The target, a DUF1643 domain-containing protein from a Lokiarchaeota archaeon: MLKPLIIIIRANKTGAYDKLLSDKAKKLVAEHIFDPVWYPYETYKEIFNALCQVEATNNPRVILQWGRVRGREILSTIYKYTLTDDRVKAALFSYTRFHKAVFNFGEIEGTFVSNHEIQTTYRNFDPEWVNFFYLSTGWQEEFFHLCLGKPVNYKILKGPMKGADVTQLSLTWA

The starting design, a 73-residue minibinder: SEPLTESELRSLLPFYQERVVETLKKLLKLENSEEADTPEGKAKHEKYMEELQIAARMYIAVYDDLKEVIAAQ

Predicted starting complex, target first:
Amino acid sequence: MLKPLIIIIRANKTGAYDKLLSDKAKKLVAEHIFDPVWYPYETYKEIFNALCQVEATNNPRVILQWGRVRGREILSTIYKYTLTDDRVKAALFSYTRFHKAVFNFGEIEGTFVSNHEIQTTYRNFDPEWVNFFYLSTGWQEEFFHLCLGKPVNYKILKGPMKGADVTQLSLTWA
Amino acid sequence: SEPLTESELRSLLPFYQERVVETLKKLLKLENSEEADTPEGKAKHEKYMEELQIAARMYIAVYDDLKEVIAAQ
Repeated sequence: MLKPLIIIIRANKTGAYDKLLSDKAKKLVAEHIFDPVWYPYETYKEIFNALCQVEATNNPRVILQWGRVRGREILSTIYKYTLTDDRVKAALFSYTRFHKAVFNFGEIEGTFVSNHEIQTTYRNFDPEWVNFFYLSTGWQEEFFHLCLGKPVNYKILKGPMKGADVTQLSLTWA
Repeated sequence: SEPLTESELRSLLPFYQERVVETLKKLLKLENSEEADTPEGKAKHEKYMEELQIAARMYIAVYDDLKEVIAAQ
């Protein structure tokens, strides 16, 4: 789903993206994006990182909030609240399949730690791509909050900001 | 985590199909309105197009999951 990012970049008339994007990325931004085509992982990463720098000044709190908004926006499209009484199971299924539906890179795996905690593990992601991790963290926090109907807290267990080679997030609730 | 049952997977197919149909209805209504030519209408159209694509891809993912569950029996 690269088209929404390209629309935002095209709307920016200050020239801020001209010095951040490669010639390949600039050509892609200038193209008519007609079909929902799978784009290379590295191209998506370049464009998303440029967006974060220009529109958020690489502020993790702003990127987290973008994630929360996106998680809320997709709720009714992917989450069937009557699927099962086990809301955590339904929410985790919806999230993991949503990732596969939107991205052709990386894997997200979820495990139940207890009745009040799940952990999500990212595999085959660039361990230095912290901006995507912040977006995804905000997304998971808000999505699970809405699915469960109660506040959800996150804690980063493993990630590039902590020197790990995989990324792992804890989500807990009362 | 516990995987979804065959029954739960089967119930998701009509859910995502209904999401596709309802989103198409919203697109048609928007396209036939005066709002369609406004910036707000264009943004809404892009949002509905994205939702349509996601719902369709979720349907395919569930269909594939169901085939695997049935084949494993």

The site was largely helical. The binder's first helix lay against target I78 to L83 and F93. Its second helix covered target I74, F98 and A101, with salt bridges to target K3, R70 and R97. Every structure and outcome here is a computed prediction, and none was measured in a laboratory.

## Variant 1: R19N, M58F

In the starting design, binder R19 hydrogen-bonded to the backbone of target S76, and M58 rested on target I78, R97 and F98. Predicted binding under R19N and M58F was severely impaired, with no reliable pose. A rigid ring may not have fitted where flexible methionine did, though neither mutation was tested alone.

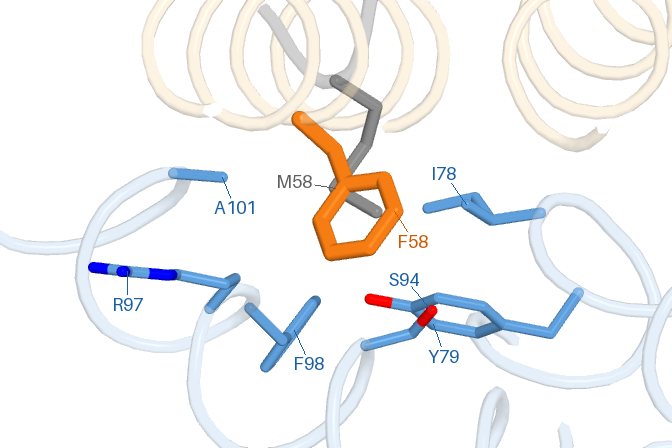
M58F beside target I78, R97 and F98, with the old side chain gray, the new one orange and target residues blue. Here and below, any dashes link polar atoms that lie close in one sampled model; the text goes by what most predictions agree on, which may be fewer bonds.

## Variant 2: S1F, E46Q, E50L

Binder S1 touched target F112, while E46 and E50 paired with target K3 and R70. The sequence containing S1F, E46Q and E50L was predicted to bind far more loosely. It could not be placed confidently, plausibly because both salt bridges were removed.

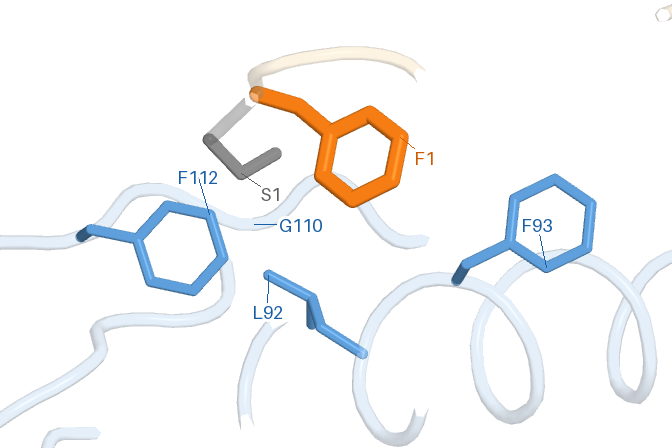
S1F near target L92, F93 and F112.

## Variant 3: S1A, P3N, E50D

Binder S1 and E50 changed again, along with P3, whose backbone hydrogen-bonded to target K89. The mutant was expected to bind about as well as the current lead. Its pose differed, and none of the new residues kept a steady contact, so the contacts did not explain the tie.

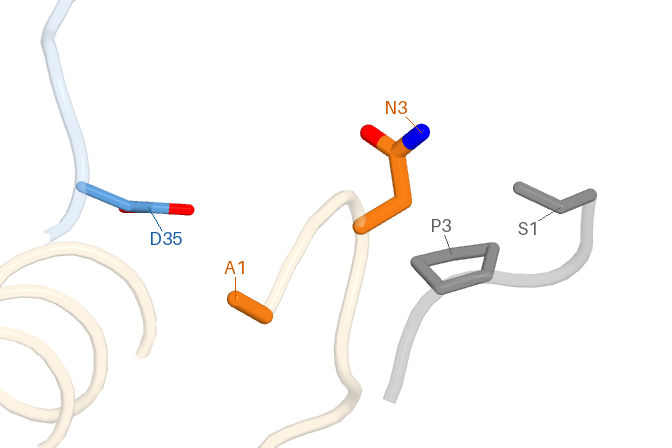
S1A and P3N with target D35, the old binder laid onto the new pose.

## Variant 4: L12F, R19N, E51K

Binder L12 sat among target K80, L83 and F93, R19 bonded to target S76, and E51 grazed target E73 and T77. Adding these mutations made little difference to predicted binding. F12 lay against target L83 and F93, N19 bonded to the backbone of target S76 and T77, and K51 stayed peripheral. Tolerance of R19N here cast suspicion on M58F in variant 1.

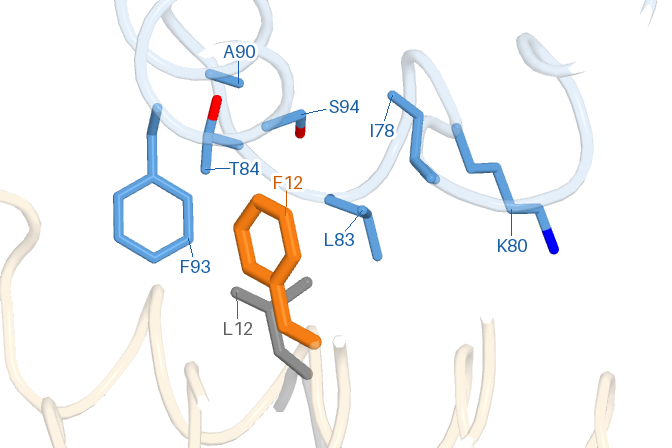
L12F among target K80, L83 and F93.

## Variant 5: L12M, Y16Q, R19I

Besides L12 and R19, this variant replaced binder Y16, which leaned on target I78 and hydrogen-bonded to its backbone. Modelled binding was greatly impaired, and no dependable pose emerged. Glutamine lacks tyrosine's ring and isoleucine's side chain cannot hydrogen-bond, so either loss could have contributed.

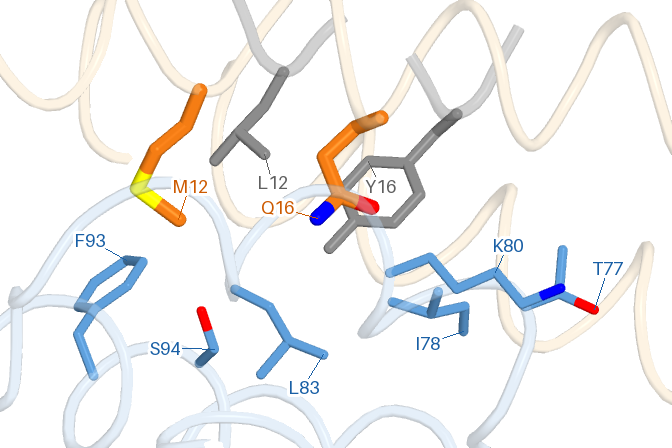
L12M and Y16Q near target I78, L83 and F93.

## Variant 6: L12E, R19L

Binder L12, beside target L83 and F93, became acidic, while R19, the partner of target S76, became nonpolar. This sequence was predicted to bind much more loosely, without a settled pose. Burying a charge in a hydrophobic patch was a likely cause, although R19L may have shared the blame.

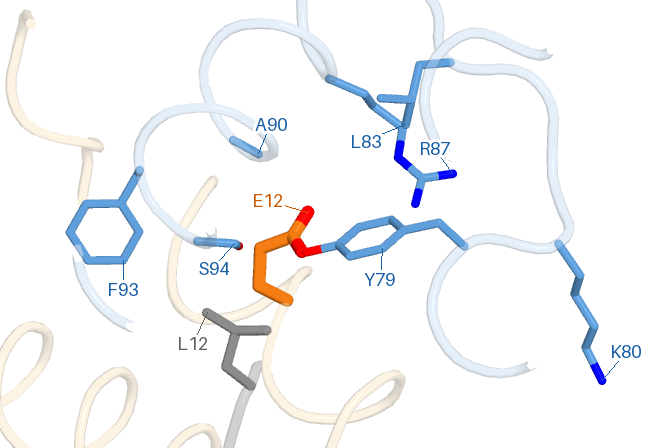
L12E among target L83, A90 and F93.

## Variant 7: L12F, A61V

Binder L12 contacted target K80, L83 and F93, whereas A61 only brushed target R97. The L12F and A61V mutant was expected to bind more avidly than the current lead, and replaced it. F12 reached target L83, T84, A90 and F93, and V61 met target R97, K100 and A101. Both larger side chains probably filled spare space, though their contributions were not separated.

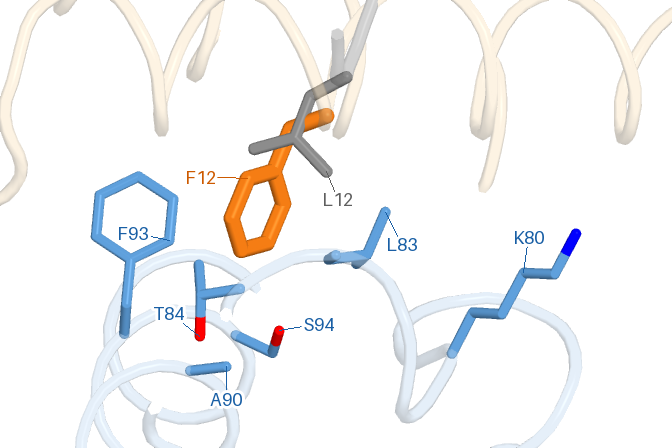
L12F among target L83, T84, A90 and F93.

## Variant 8: R19Q, E46Y, R57I

Binder R57 lay against target W38 and A101 and bonded to the backbone of target D35. R19 still bonded to target S76, and E46 skimmed target K3 and I7. Adding these mutations made predicted binding far weaker, leaving no trustworthy pose. Losing arginine's reach and hydrogen bonding at position 57 was one plausible cause.

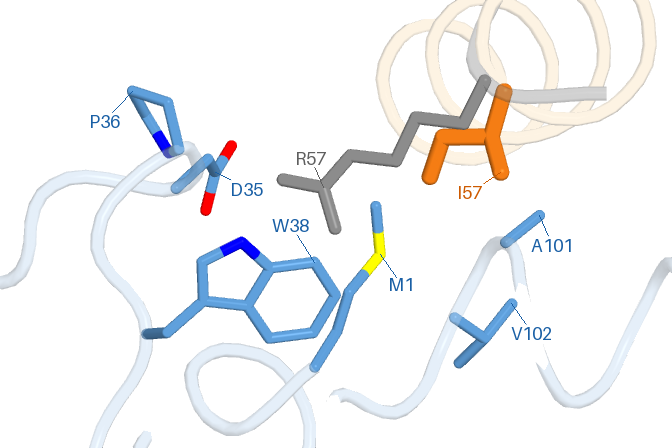
R57I near target D35, W38 and A101, the variant laid onto the earlier design's pose.

## Variant 9: P3L, E51K

Binder P3 and E51 made only glancing contact with target K89 and T77, respectively. Predicted binding under P3L and E51K was preserved, and neither was kept. The L3 backbone bonded to target K89, while K51 remained marginal, suggesting that neither side chain mattered much.

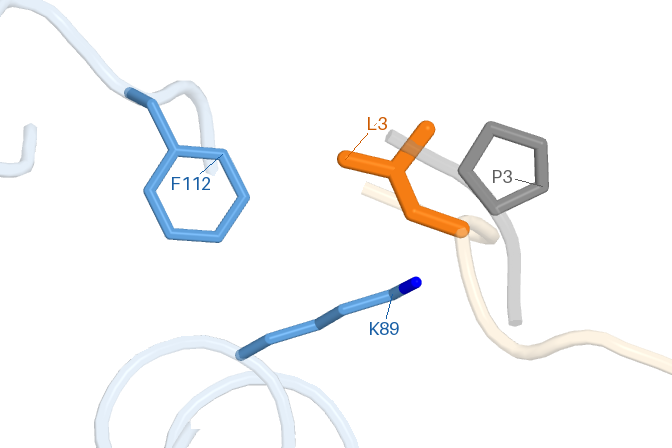
P3L beside target K89 and F112.

## Variant 10: F15M, R57Q, M58F

Binder F15 covered target T77 to K80 and L83, R57 engaged target D35, W38 and A101, and M58 nestled around target I78 and F98. The sequence replacing all three was predicted to bind more loosely. In a changed pose, M15 lost steady contact, Q57 touched target P36 and W38, and F58 met only target P36. The original hydrophobic fit had probably been disrupted.

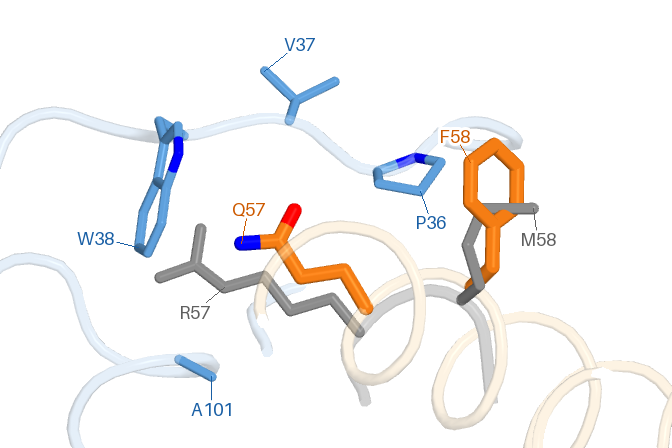
R57Q and M58F near target P36 and W38, the old binder laid onto the new pose.

## Variant 11: L4M, E18K, V61A

Binder L4 touched target K89 and F93, E18 had no steady partner, and V61 met target R97, K100 and A101. The mutant was expected to bind less avidly than the current lead. M4 kept the same partners and K18 found none, but binder A61 retained only target R97. That lost packing seemed the likeliest explanation.

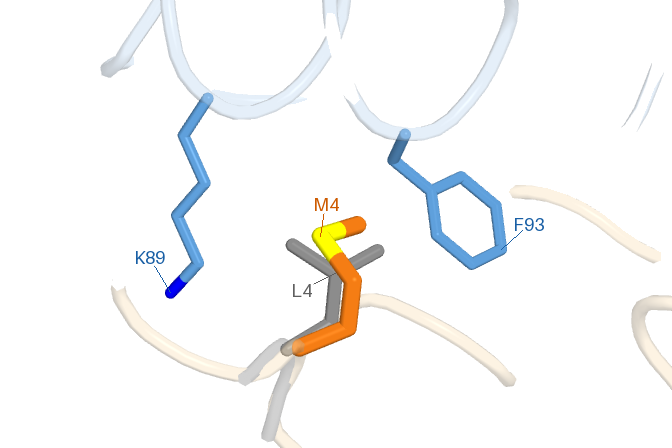
L4M beside target K89 and F93.

## Variant 12: F12L, F15M

Binder F12 and F15 together covered target T77 to K80, L83, T84, A90 and F93. Adding F12L and F15M made predicted binding weaker. The pose changed, and neither replacement held a steady contact. The rings may have helped seat the first helix, although leucine had sufficed for contact in the starting design.

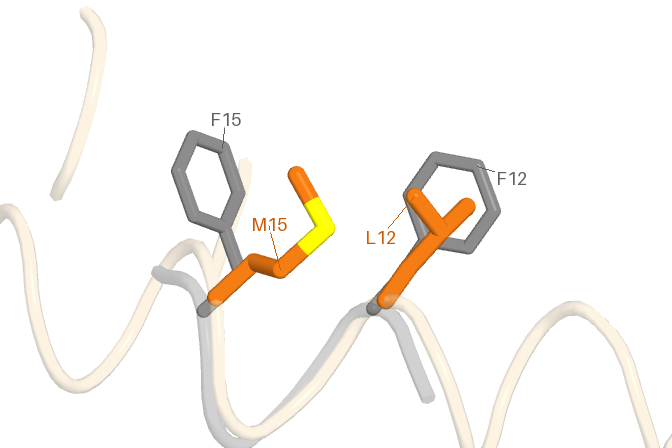
F12L and F15M, the old binder laid onto the new pose, with no target residue close enough to draw.

## Variant 13: E2K, R57H, V61S

Binder E2 grazed target K89, R57 engaged target D35, W38 and A101, and V61 met target R97, K100 and A101. Modelled binding under these mutations was roughly preserved, and the current lead stayed. In a different pose, K2 and S61 lacked steady contacts, but H57 lay on target W38 and V102 and bonded to the backbone of target A101 and V102. This may have offset the loss of valine.

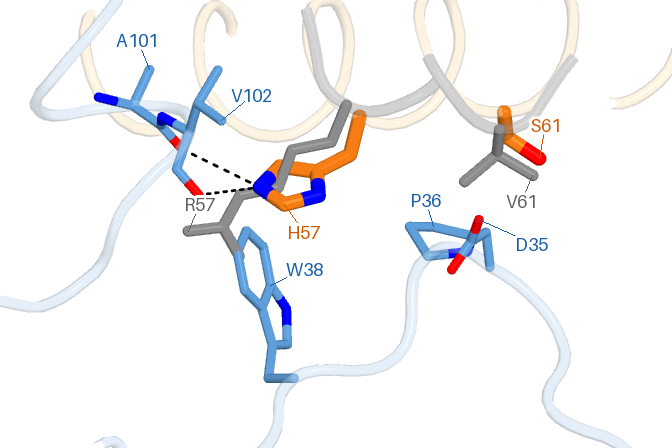
R57H and V61S with target W38, A101 and V102, the old binder laid onto the new pose.

## Variant 14: Q53K, V62F

Binder Q53 rested on target M1 and D35, and V62 on target F93. The sequence containing Q53K and V62F was predicted to bind far more loosely, with no reliable placement. Phenylalanine may have crowded target F93, though an effect of the lysine could not be excluded.

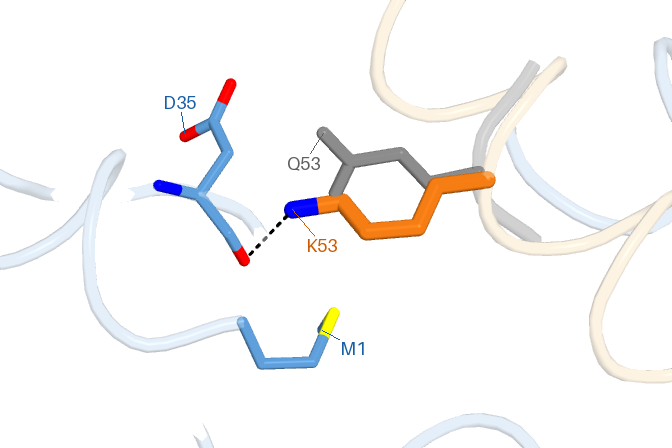
Q53K beside target M1 and D35.

## Variant 15: L4M, Y48W, Q53T

Binder L4 touched target K89 and F93, Y48 had no steady partner, and Q53 touched target M1 and D35. The mutant was expected to bind more avidly, and became the current lead. M4 and T53 kept those partners, and W48 stayed off the interface. Nearby, binder R57 gained packing against target P36 and a bond to the backbone of target A101. The smaller threonine may have let it settle, but no single mutation could be credited.

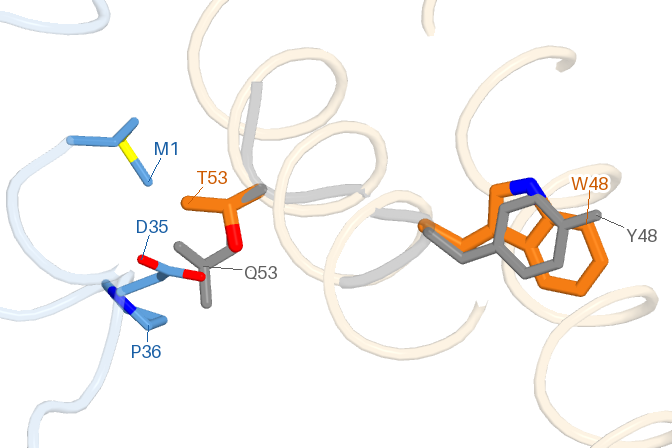
Q53T and Y48W with target M1, D35 and P36.

## Variant 16: S11D, F12Y

Binder S11 hydrogen-bonded to the backbone of target L83, and F12 sat among target L83, A90 and F93. Adding S11D and F12Y made predicted binding weaker. Both positions lost steady contact in an altered pose. Aspartate cannot donate serine's hydrogen bond, and tyrosine's hydroxyl may have been unwelcome in the nonpolar patch.

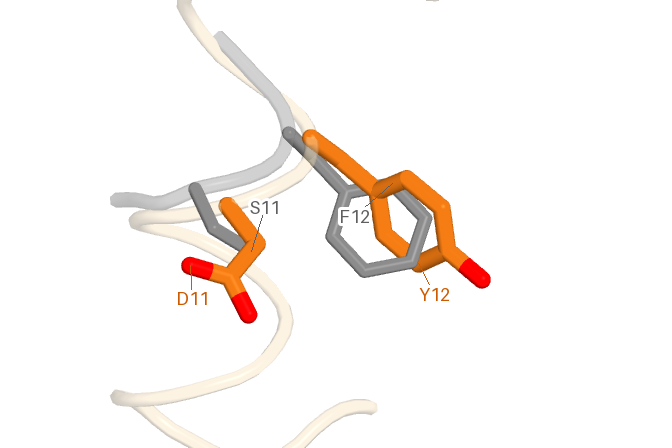
S11D and F12Y, the old binder laid onto the new pose, with no target residue close enough to draw.

## The resulting design

Variant 15 was the best overall, carrying L4M, L12F, Y48W, Q53T and A61V, and was predicted to bind far better than the start.

Its sequence: SEPMTESELRSFLPFYQERVVETLKKLLKLENSEEADTPEGKAKHEKWMEELTIAARMYIVVYDDLKEVIAAQ

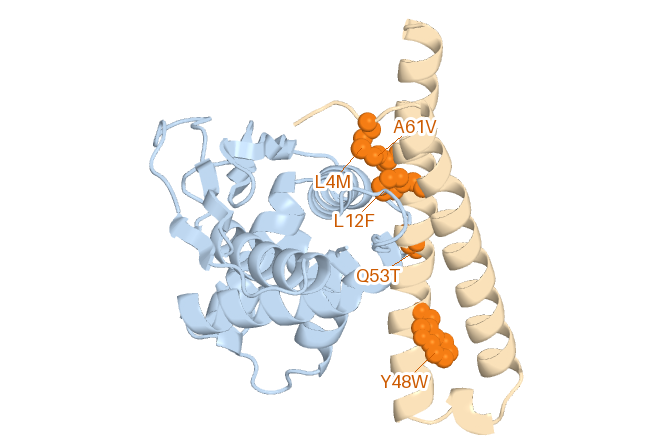
The whole final complex, with the target pale blue, the binder pale orange and side chains that differ from the start as orange spheres.

On the binder's first helix, the predictions favored aromatic packing: F12 against target L83, A90 and F93, F15 across target T77 to K80, and Y16 on target I78. A small hydrogen-bond donor at binder position 11 suited the neighboring target loop.

On the second helix, they favored aliphatic side chains at I54, M58, V61 and V62, over the target surface spanning I74, I78 and F93 to A101. Binder position 57 suited arginine, or histidine in another pose, each able to lie on target W38 while bonding to nearby backbone. Acidic binder E46, E50 and D65 complemented target K3, R70 and R97.

The predictions disfavored variants with a charge or hydroxyl at binder position 12, phenylalanine at 58 or 62, no ring at 15 or 16, isoleucine at 57, or neither acid at 46 and 50. Each of these came with other mutations, so the individual warnings remain inferences.